# Mutating a minibinder against a TlpA family reductase

The target is a TlpA family protein disulfide reductase from Cytophagales.

Target sequence: MIKPATLFLATFLLTVMSYAQVASDLPAMHVTGLDGKNFSVKSLKGKTVVVMFQPDCDHCQREATQIQENIAAFKPYQLYFITTATSAEIKKFAAEYKLNTYANVHFGTTTLGDILGTYGPIETPSLYIYNADGRLVKKFNGEANIHVVKKHL

Starting binder sequence: SEEEERRETKEYLEKLYKVFEEEAKKVYEKYGGKATKEEFLREVERIFSNFYFRNKPTEPQFIALFKLYKLLQANYSPNILDSLELIKEFIEEV

Modelled complex:
């Protein structure tokens, strides 16, 4: 006898696999900035870099240091650091790594469901480079060498 | 193998069950079995997010974890400890 939950899980699995496809354009993912304002990543204009991170992740901390030390290379881009951590944790991270001092660097929070539903399974840090038309130029899943990242900027 | 993959997925979710049980006890102490839907969803979000980033899944484990996450979001209870039975039943069906 097939339980209704078993049939529902099979149908749900097919739907989840469809939603887990990696986006090639700026995605319709909602983020809450440190100012409390909600925005969709899809609405961002101009060259964009999205960085998925967790504040307590040492690979993320190293990548944040490398980005800050090479911030001039990111000048043409709007840089968005996105996490599931709290606003308080983000503010502390941004200040500690001196990433809260640049007009082109932004921080925001969203849910696990939004990240995984949008990008599929990710490692942290992950870095996504989008051109001015909102198309994906390069993806780095996991900590990346900053000099390799700069080649795509 | 499929059997080994299923066993490893069950073991991964059983690790989640233990973590969820410990966190759910703390959540119960905080809200006294009277959590609002918003409070419940926030705590489920916190527990699953921390578990995911601290316990990197294989692809089958990710699929199972994400299904369970969505299942809990759809099954609000003012007493988050009630969710443990749902997690246990989900694991048995893997």
């Amino acid at each position: 006898m097939i339980k209704p939950a078993t049939l529902f899980l099979a149908t749900f699995l097919l739907t989840v696999m469809s939603y887990a496809q990696v986006a090639s354009d700026l995605p319709a993912m909602h983020v809450t900035g440190l100012d409390g304002k909600n925005f969709s990543v899809k609405s961002l204009k101009g060259k964009t870099v999205v960085v998925m991170f967790q504040p307590d992740c040492d690979h993320c901390q190293r990548e944040a240091t490398q980005i800050q030390e090479n911030i001039a290379a990111f000048k043409p881009y709007q840089l968005y650091f996105i996490t599931t951590a709290t606003s308080a944790e983000i503010k502390k991270f941004a200040a500690e790594y001196k990433l809260n001092t640049y007009a082109n660097v932004h921080f925001g929070t969203t849910t696990l469901g939004d990240i995984l539903g949008t990008y599929g399974p990710i490692e942290t840090p992950s870095l996504y480079i989008y051109n001015a038309d909102g198309r994906l130029v390069k993806k780095f899943n996991g900590e990346a060498n900053i000099h390799v990242v700069k080649k795509h900027l | 193998s499929e059997e080994e993959e299923r066993r490893e997925t069950k073991e991964y979710l059983e690790k989640l069950y233990k973590v969820f049980e410990e966190e759910a006890k703390k959540v119960y102490e905080k809200y006294g079995g009277k959590a609002t839907k918003e409070e419940f969803l926030r705590e489920v979000e916190r527990i699953f997010s921390n578990f995911y980033f601290r316990n990197k899944p294989t692809e089958p484990q990710f699929i199972a974890l994400f299904k369970l996450y969505k299942l809990l979001q759809a099954n609000y209870s003012p007493n988050i400890l009630d969710s443990l039975e749902l997690i246990k039943e989900f694991i048995e069906e893997v």

All structures and outcomes here were computed rather than measured, with each mutation judged by how a model scored the predicted interface.

## The loop and the outer helices

The first mutant was K56V, in the binder loop between helices 2 and 3, where the lysine only grazed target E123. It scored level with the starting design, which remained the running best. Valine grazed the same glutamate, suggesting that the positive charge had contributed little.

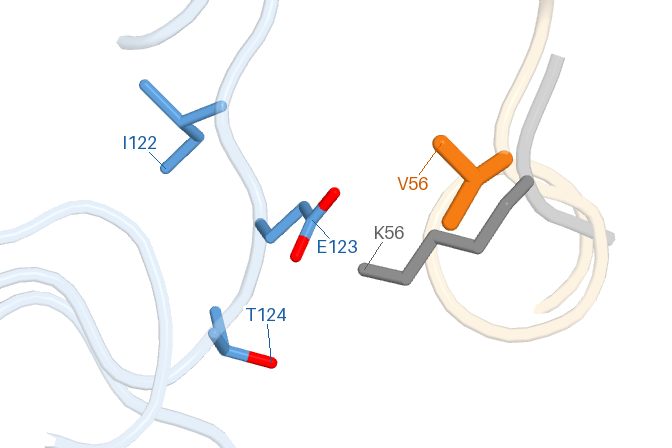
Binder K56V beside target I122, E123 and T124, with the old side chain in gray, the new one in orange and target residues in blue. Dashes in these pictures mark polar contacts in a single prediction; the text counts only contacts that most of the models share.

I87F changed an isoleucine in binder helix 4 that had no steady contact with the target. The mutant scored above the starting design and became the running best. The phenylalanine made no steady contact either, but binder F62 now reached target G120. The larger side chain may have adjusted the packing of the helices, although the contacts do not establish a cause.

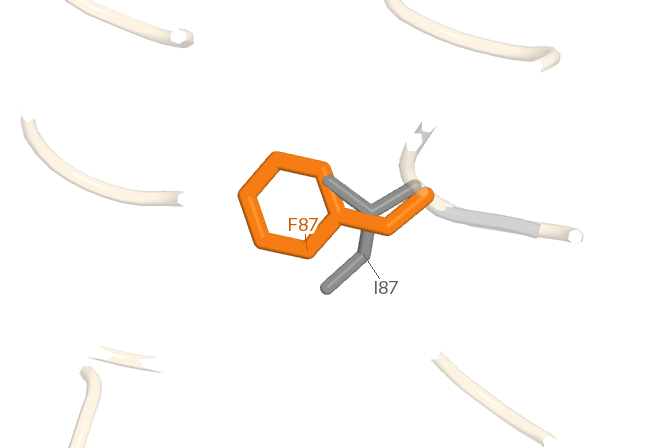
Binder I87F, with the old binder superimposed on the new pose and no target residue near enough to draw.

E2P/R6K altered two residues at the start of binder helix 1, neither in regular contact with the target. The pair scored about the same as the running best and was not kept. Both replacements also stayed clear of the interface, and proline is generally tolerated in the first turn of a helix.

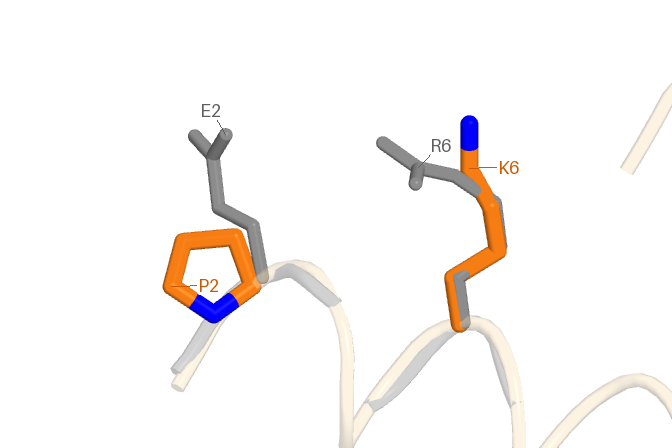
Binder E2P/R6K, with the old binder overlaid on the new pose and no target residue close enough to show.

In the same helix, E5Y replaced another glutamate with no lasting target contact. This mutant scored on a par with the running best, which stayed as it was. The predicted pose shifted, but the tyrosine found no steady partner on the target.

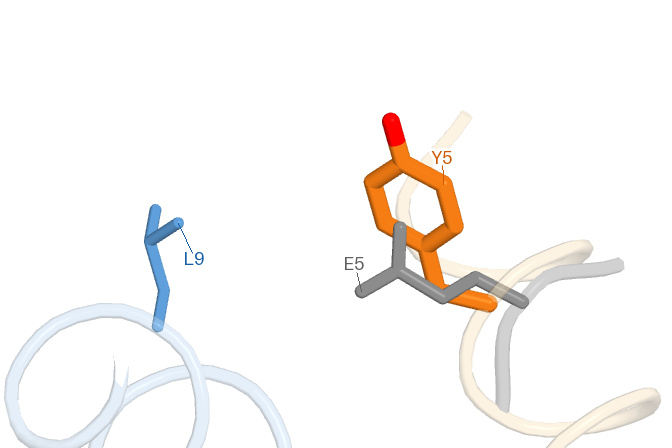
Binder E5Y, shown with target L9.

## The face against target L112 and L116

F53S/F66N exchanged two binder aromatics for small polar residues. F53, in helix 2, had packed against target Q54, L112, I122 and T124, while F66, in helix 3, had covered target G113, L116 and G117. The mutant scored far below the running best, and the model could no longer place it with confidence. Glycines leave the surface of a helix open to a broad side chain, and losing that cover along with the F53 ring probably removed much of the nonpolar interface. The two effects could not be separated.

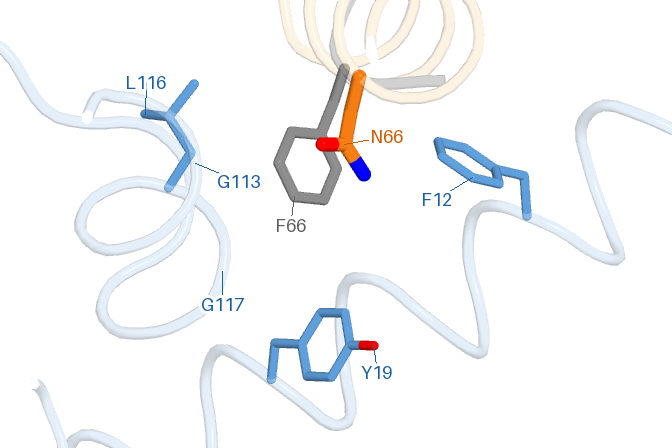
Binder F66N, overlaid on the earlier pose, with target residues including G113, L116 and G117.

E45Q/Y52K changed two residues of binder helix 2. E45 had lain against target T111 and L112 and hydrogen-bonded to the L112 backbone. Y52 had packed on target L112 and L116 and hydrogen-bonded to the backbone of I122. Together the mutations scored far below the running best, with no reliable pose. Lysine would bring a charge to two leucines that a ring had covered, and glutamine might be a weaker partner for the backbone than a carboxylate. Either or both could have been responsible.

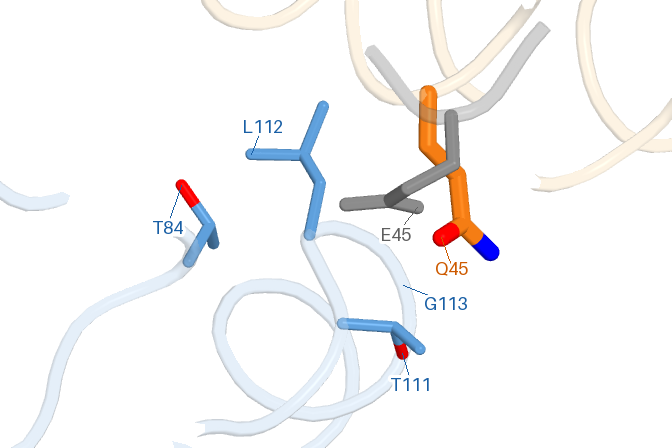
Binder E45Q, placed on the earlier pose, near target T84, T111, L112 and G113.

Between those positions, S49D replaced a binder serine that hydrogen-bonded to target T84. This single mutation scored far below the running best. Aspartate kept a hydrogen bond to T84, but the pose moved and binder Y69 lost its packing on target L112. A larger, charged group was probably hard to accommodate so near that leucine. Preserving a hydrogen bond did not make the substitution harmless.

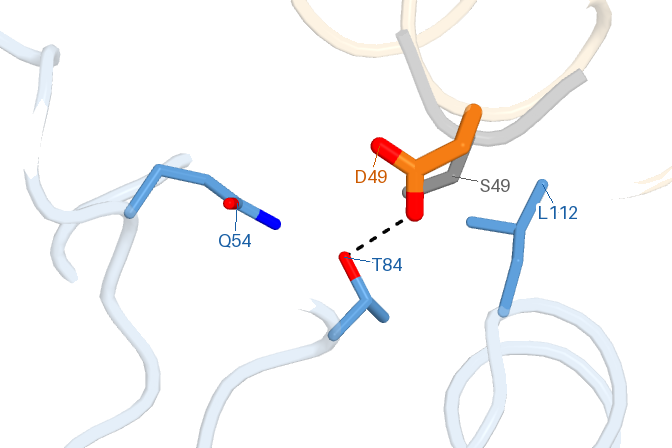
Binder S49D among target Q54, T84 and L112.

## Helix 2 and the supporting helices

Q73M/F90I combined mutations in binder helices 3 and 4, at positions with no steady target contact. The mutant scored above the running best and took its place, joining both mutations to I87F. Neither new side chain made a steady contact, so the interface offered no explanation. A change in the binder's own packing was possible, but neither mutation could be credited alone.

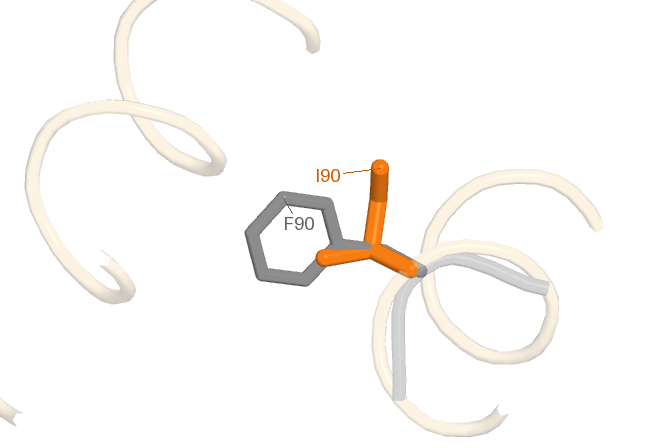
Binder F90I, with no target residue near enough to draw.

F53I/K56R came next. Binder F53 still lay against target Q54, L112, I122 and T124, and binder K56 now rested on target E123. The pair scored far below the running best. Arginine kept the E123 contact, but isoleucine touched only Q54. The pose shifted, with binder Y52 losing target L112 and binder F62 losing target G120. Since position 56 had tolerated valine, the likelier cause was the branched isoleucine failing to fill the space of a flat ring, though arginine was not tested alone.

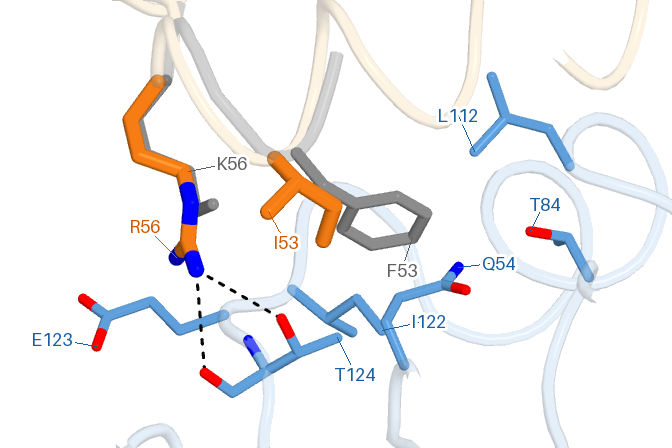
Binder F53I/K56R with target Q54, T84, L112, I122, E123 and T124.

E45D shortened by one carbon the binder side chain that packed on target T111 and L112 and hydrogen-bonded to the L112 backbone. It scored above the running best and was carried forward. Aspartate retained all those contacts, and binder S49 now also packed against target T84 and L112. L112 begins a target helix, where exposed backbone NH groups generally welcome a carboxylate. The shorter side chain may have satisfied that site while letting helix 2 settle closer.

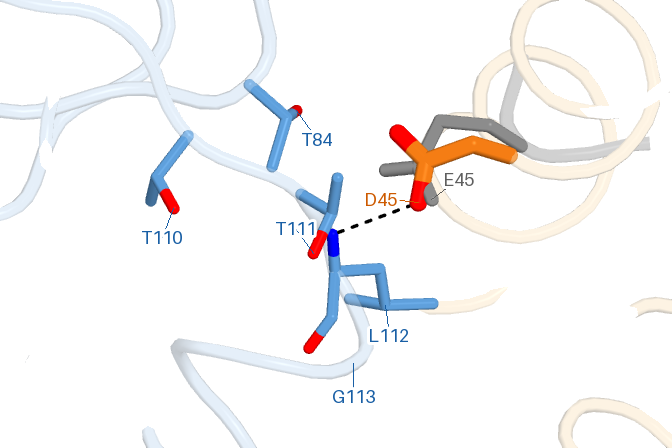
Binder E45D beside target T84 and the stretch from T110 to G113.

F53L changed only the binder ring that spanned target Q54, L112, I122 and T124. The mutant scored below the running best and was set aside. Leucine held on to Q54 and T124 but missed L112 and I122, and binder S49 lost its packing on target T84. Being hydrophobic was apparently not enough here. The site seemed to need the reach of the ring, a reading consistent with the earlier serine and isoleucine mutants.

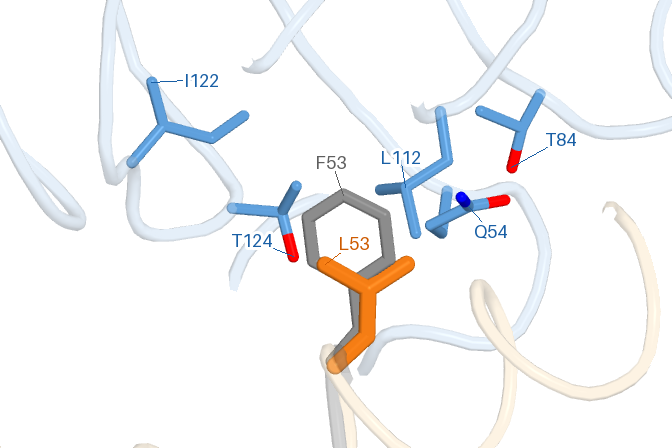
Binder F53L with target Q54, T84, L112, I122 and T124.

## The helix 3 aromatics and helix 1

F62V reduced a ring in binder helix 3 that lay over target L116, G120 and P121. The mutant scored level with the running best and was not adopted. Valine kept L116 and P121 but not G120, while binder S49 and F53 both lost touch with target L112. A smaller nonpolar residue seemed sufficient here, and the result also cautioned against reading much into any one lost contact.

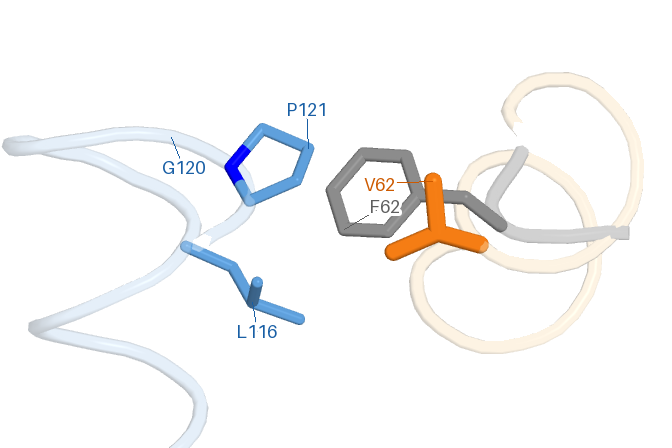
Binder F62V against target L116, G120 and P121.

F66W enlarged the binder aromatic covering target G113, L116 and G117. It scored about the same as the running best, so phenylalanine stayed. Tryptophan covered the same residues, while binder F62 lost target G120. The glycine-lined surface appeared to have room for a larger ring without rewarding it.

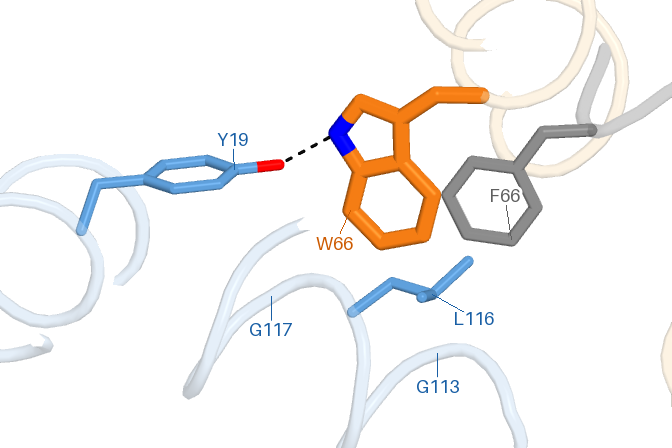
Binder F66W with target Y19, G113, L116 and G117.

E8R reversed a charge in binder helix 1, where the glutamate had no steady target partner. The mutant scored neither above nor below the running best and was not retained. Arginine found no partner either, in keeping with the other mutations in this helix.

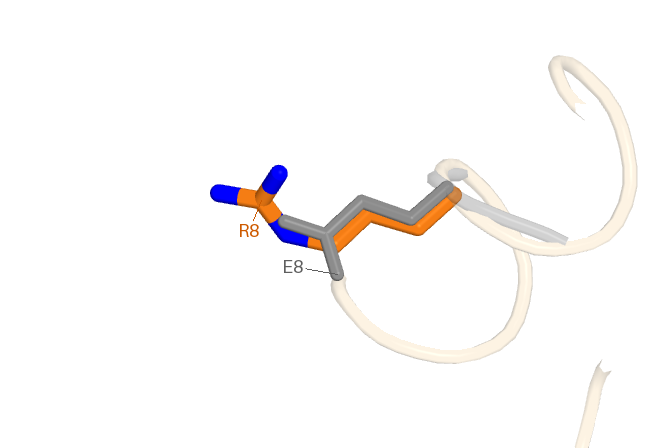
Binder E8R, with the old binder superimposed on the new pose and no target residue within drawing range.

## Around target D56 and L112

R54K/L65F changed binder R54, which formed a salt bridge from helix 2 to target D56, and binder L65, which had no steady target contact from helix 3. The pair scored on a par with the running best, which was retained. Lysine did not keep the salt bridge, the new phenylalanine packed on target L112, and binder F62 lost target G120. Gains and losses might have cancelled, or each might have mattered little.

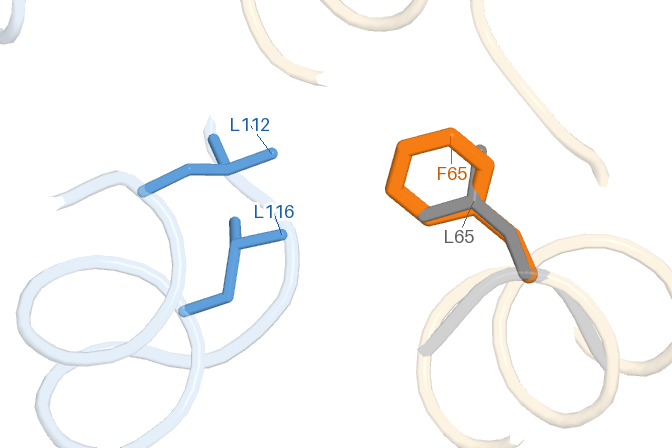
Binder L65F near target L112 and L116, with the old binder overlaid on the new pose.

Y52L/Y69L replaced two binder tyrosines. Y52 had packed on target L112 and L116 and hydrogen-bonded to the I122 backbone, while Y69 had packed on target L112 and G113 and hydrogen-bonded to the G113 backbone. The mutant scored far below the running best, and its placement on the target became uncertain. Leucine has neither a broad ring nor a hydroxyl, so lost packing and lost hydrogen bonds were both plausible causes. The share of each tyrosine remained unknown.

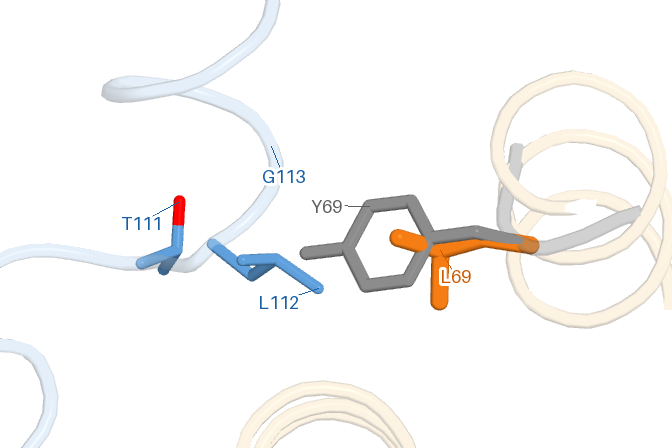
Binder Y69L, superimposed on the earlier pose, beside target T111, L112 and G113.

R54L removed the charge from the binder residue that was salt-bridged to target D56. It scored level with the running best and was not kept. Leucine made no steady target contact. Taken with the lysine mutant, this suggested that the salt bridge added little to predicted binding, perhaps because water competes well for such charges.

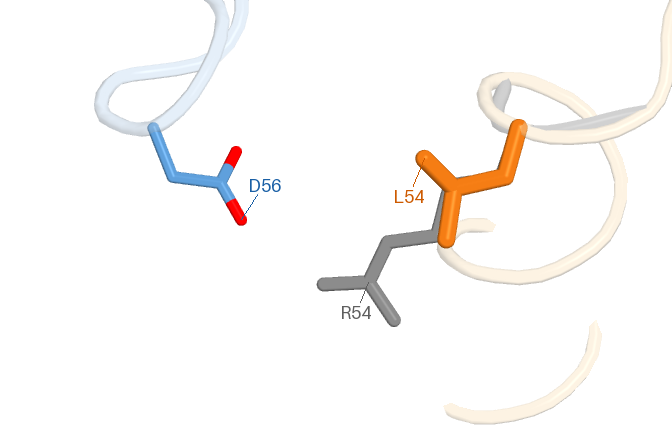
Binder R54L with target D56.

## The whole interface

The best design overall carried E45D/Q73M/I87F/F90I. It scored far above the starting design, and its interface was predicted with confidence. Of its mutated positions, only 45 was in steady contact with the target.

Final binder sequence: SEEEERRETKEYLEKLYKVFEEEAKKVYEKYGGKATKEEFLREVDRIFSNFYFRNKPTEPQFIALFKLYKLLMANYSPNILDSLELFKEIIEEV

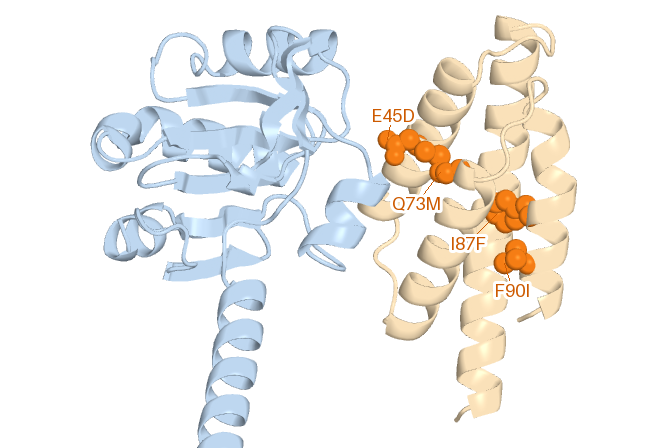
The final complex, with the target in pale blue, the binder in pale orange and the side chains that differ from the start as orange spheres.

The predictions favored a binder whose helices 2 and 3 surrounded target L112 and L116 with aromatic side chains. The clearest case was binder F53, which reached target Q54, L112, I122 and T124 and which leucine could not match. Binder Y52 and Y69 combined ring packing with hydrogen bonds to the target backbone at I122 and G113, although they were only tested in double mutants. Binder position 66 accepted phenylalanine or tryptophan over target G113 and G117, and position 62 managed with a smaller nonpolar residue.

Among the polar contacts, the predictions preferred aspartate to glutamate at binder position 45, against the target L112 backbone, and a small, neutral serine at position 49, beside target T84. The charged contacts from binder R54 to target D56 and from binder K56 to target E123 appeared dispensable. The tested positions in helix 1 were tolerant, while mutations at positions in helices 3 and 4 that did not touch the target helped for reasons the contacts left open.

The changes to avoid, on this computed evidence, were aspartate at binder position 49, a non-aromatic residue at 53, and paired substitutions that stripped away the rings at 52, 66 or 69.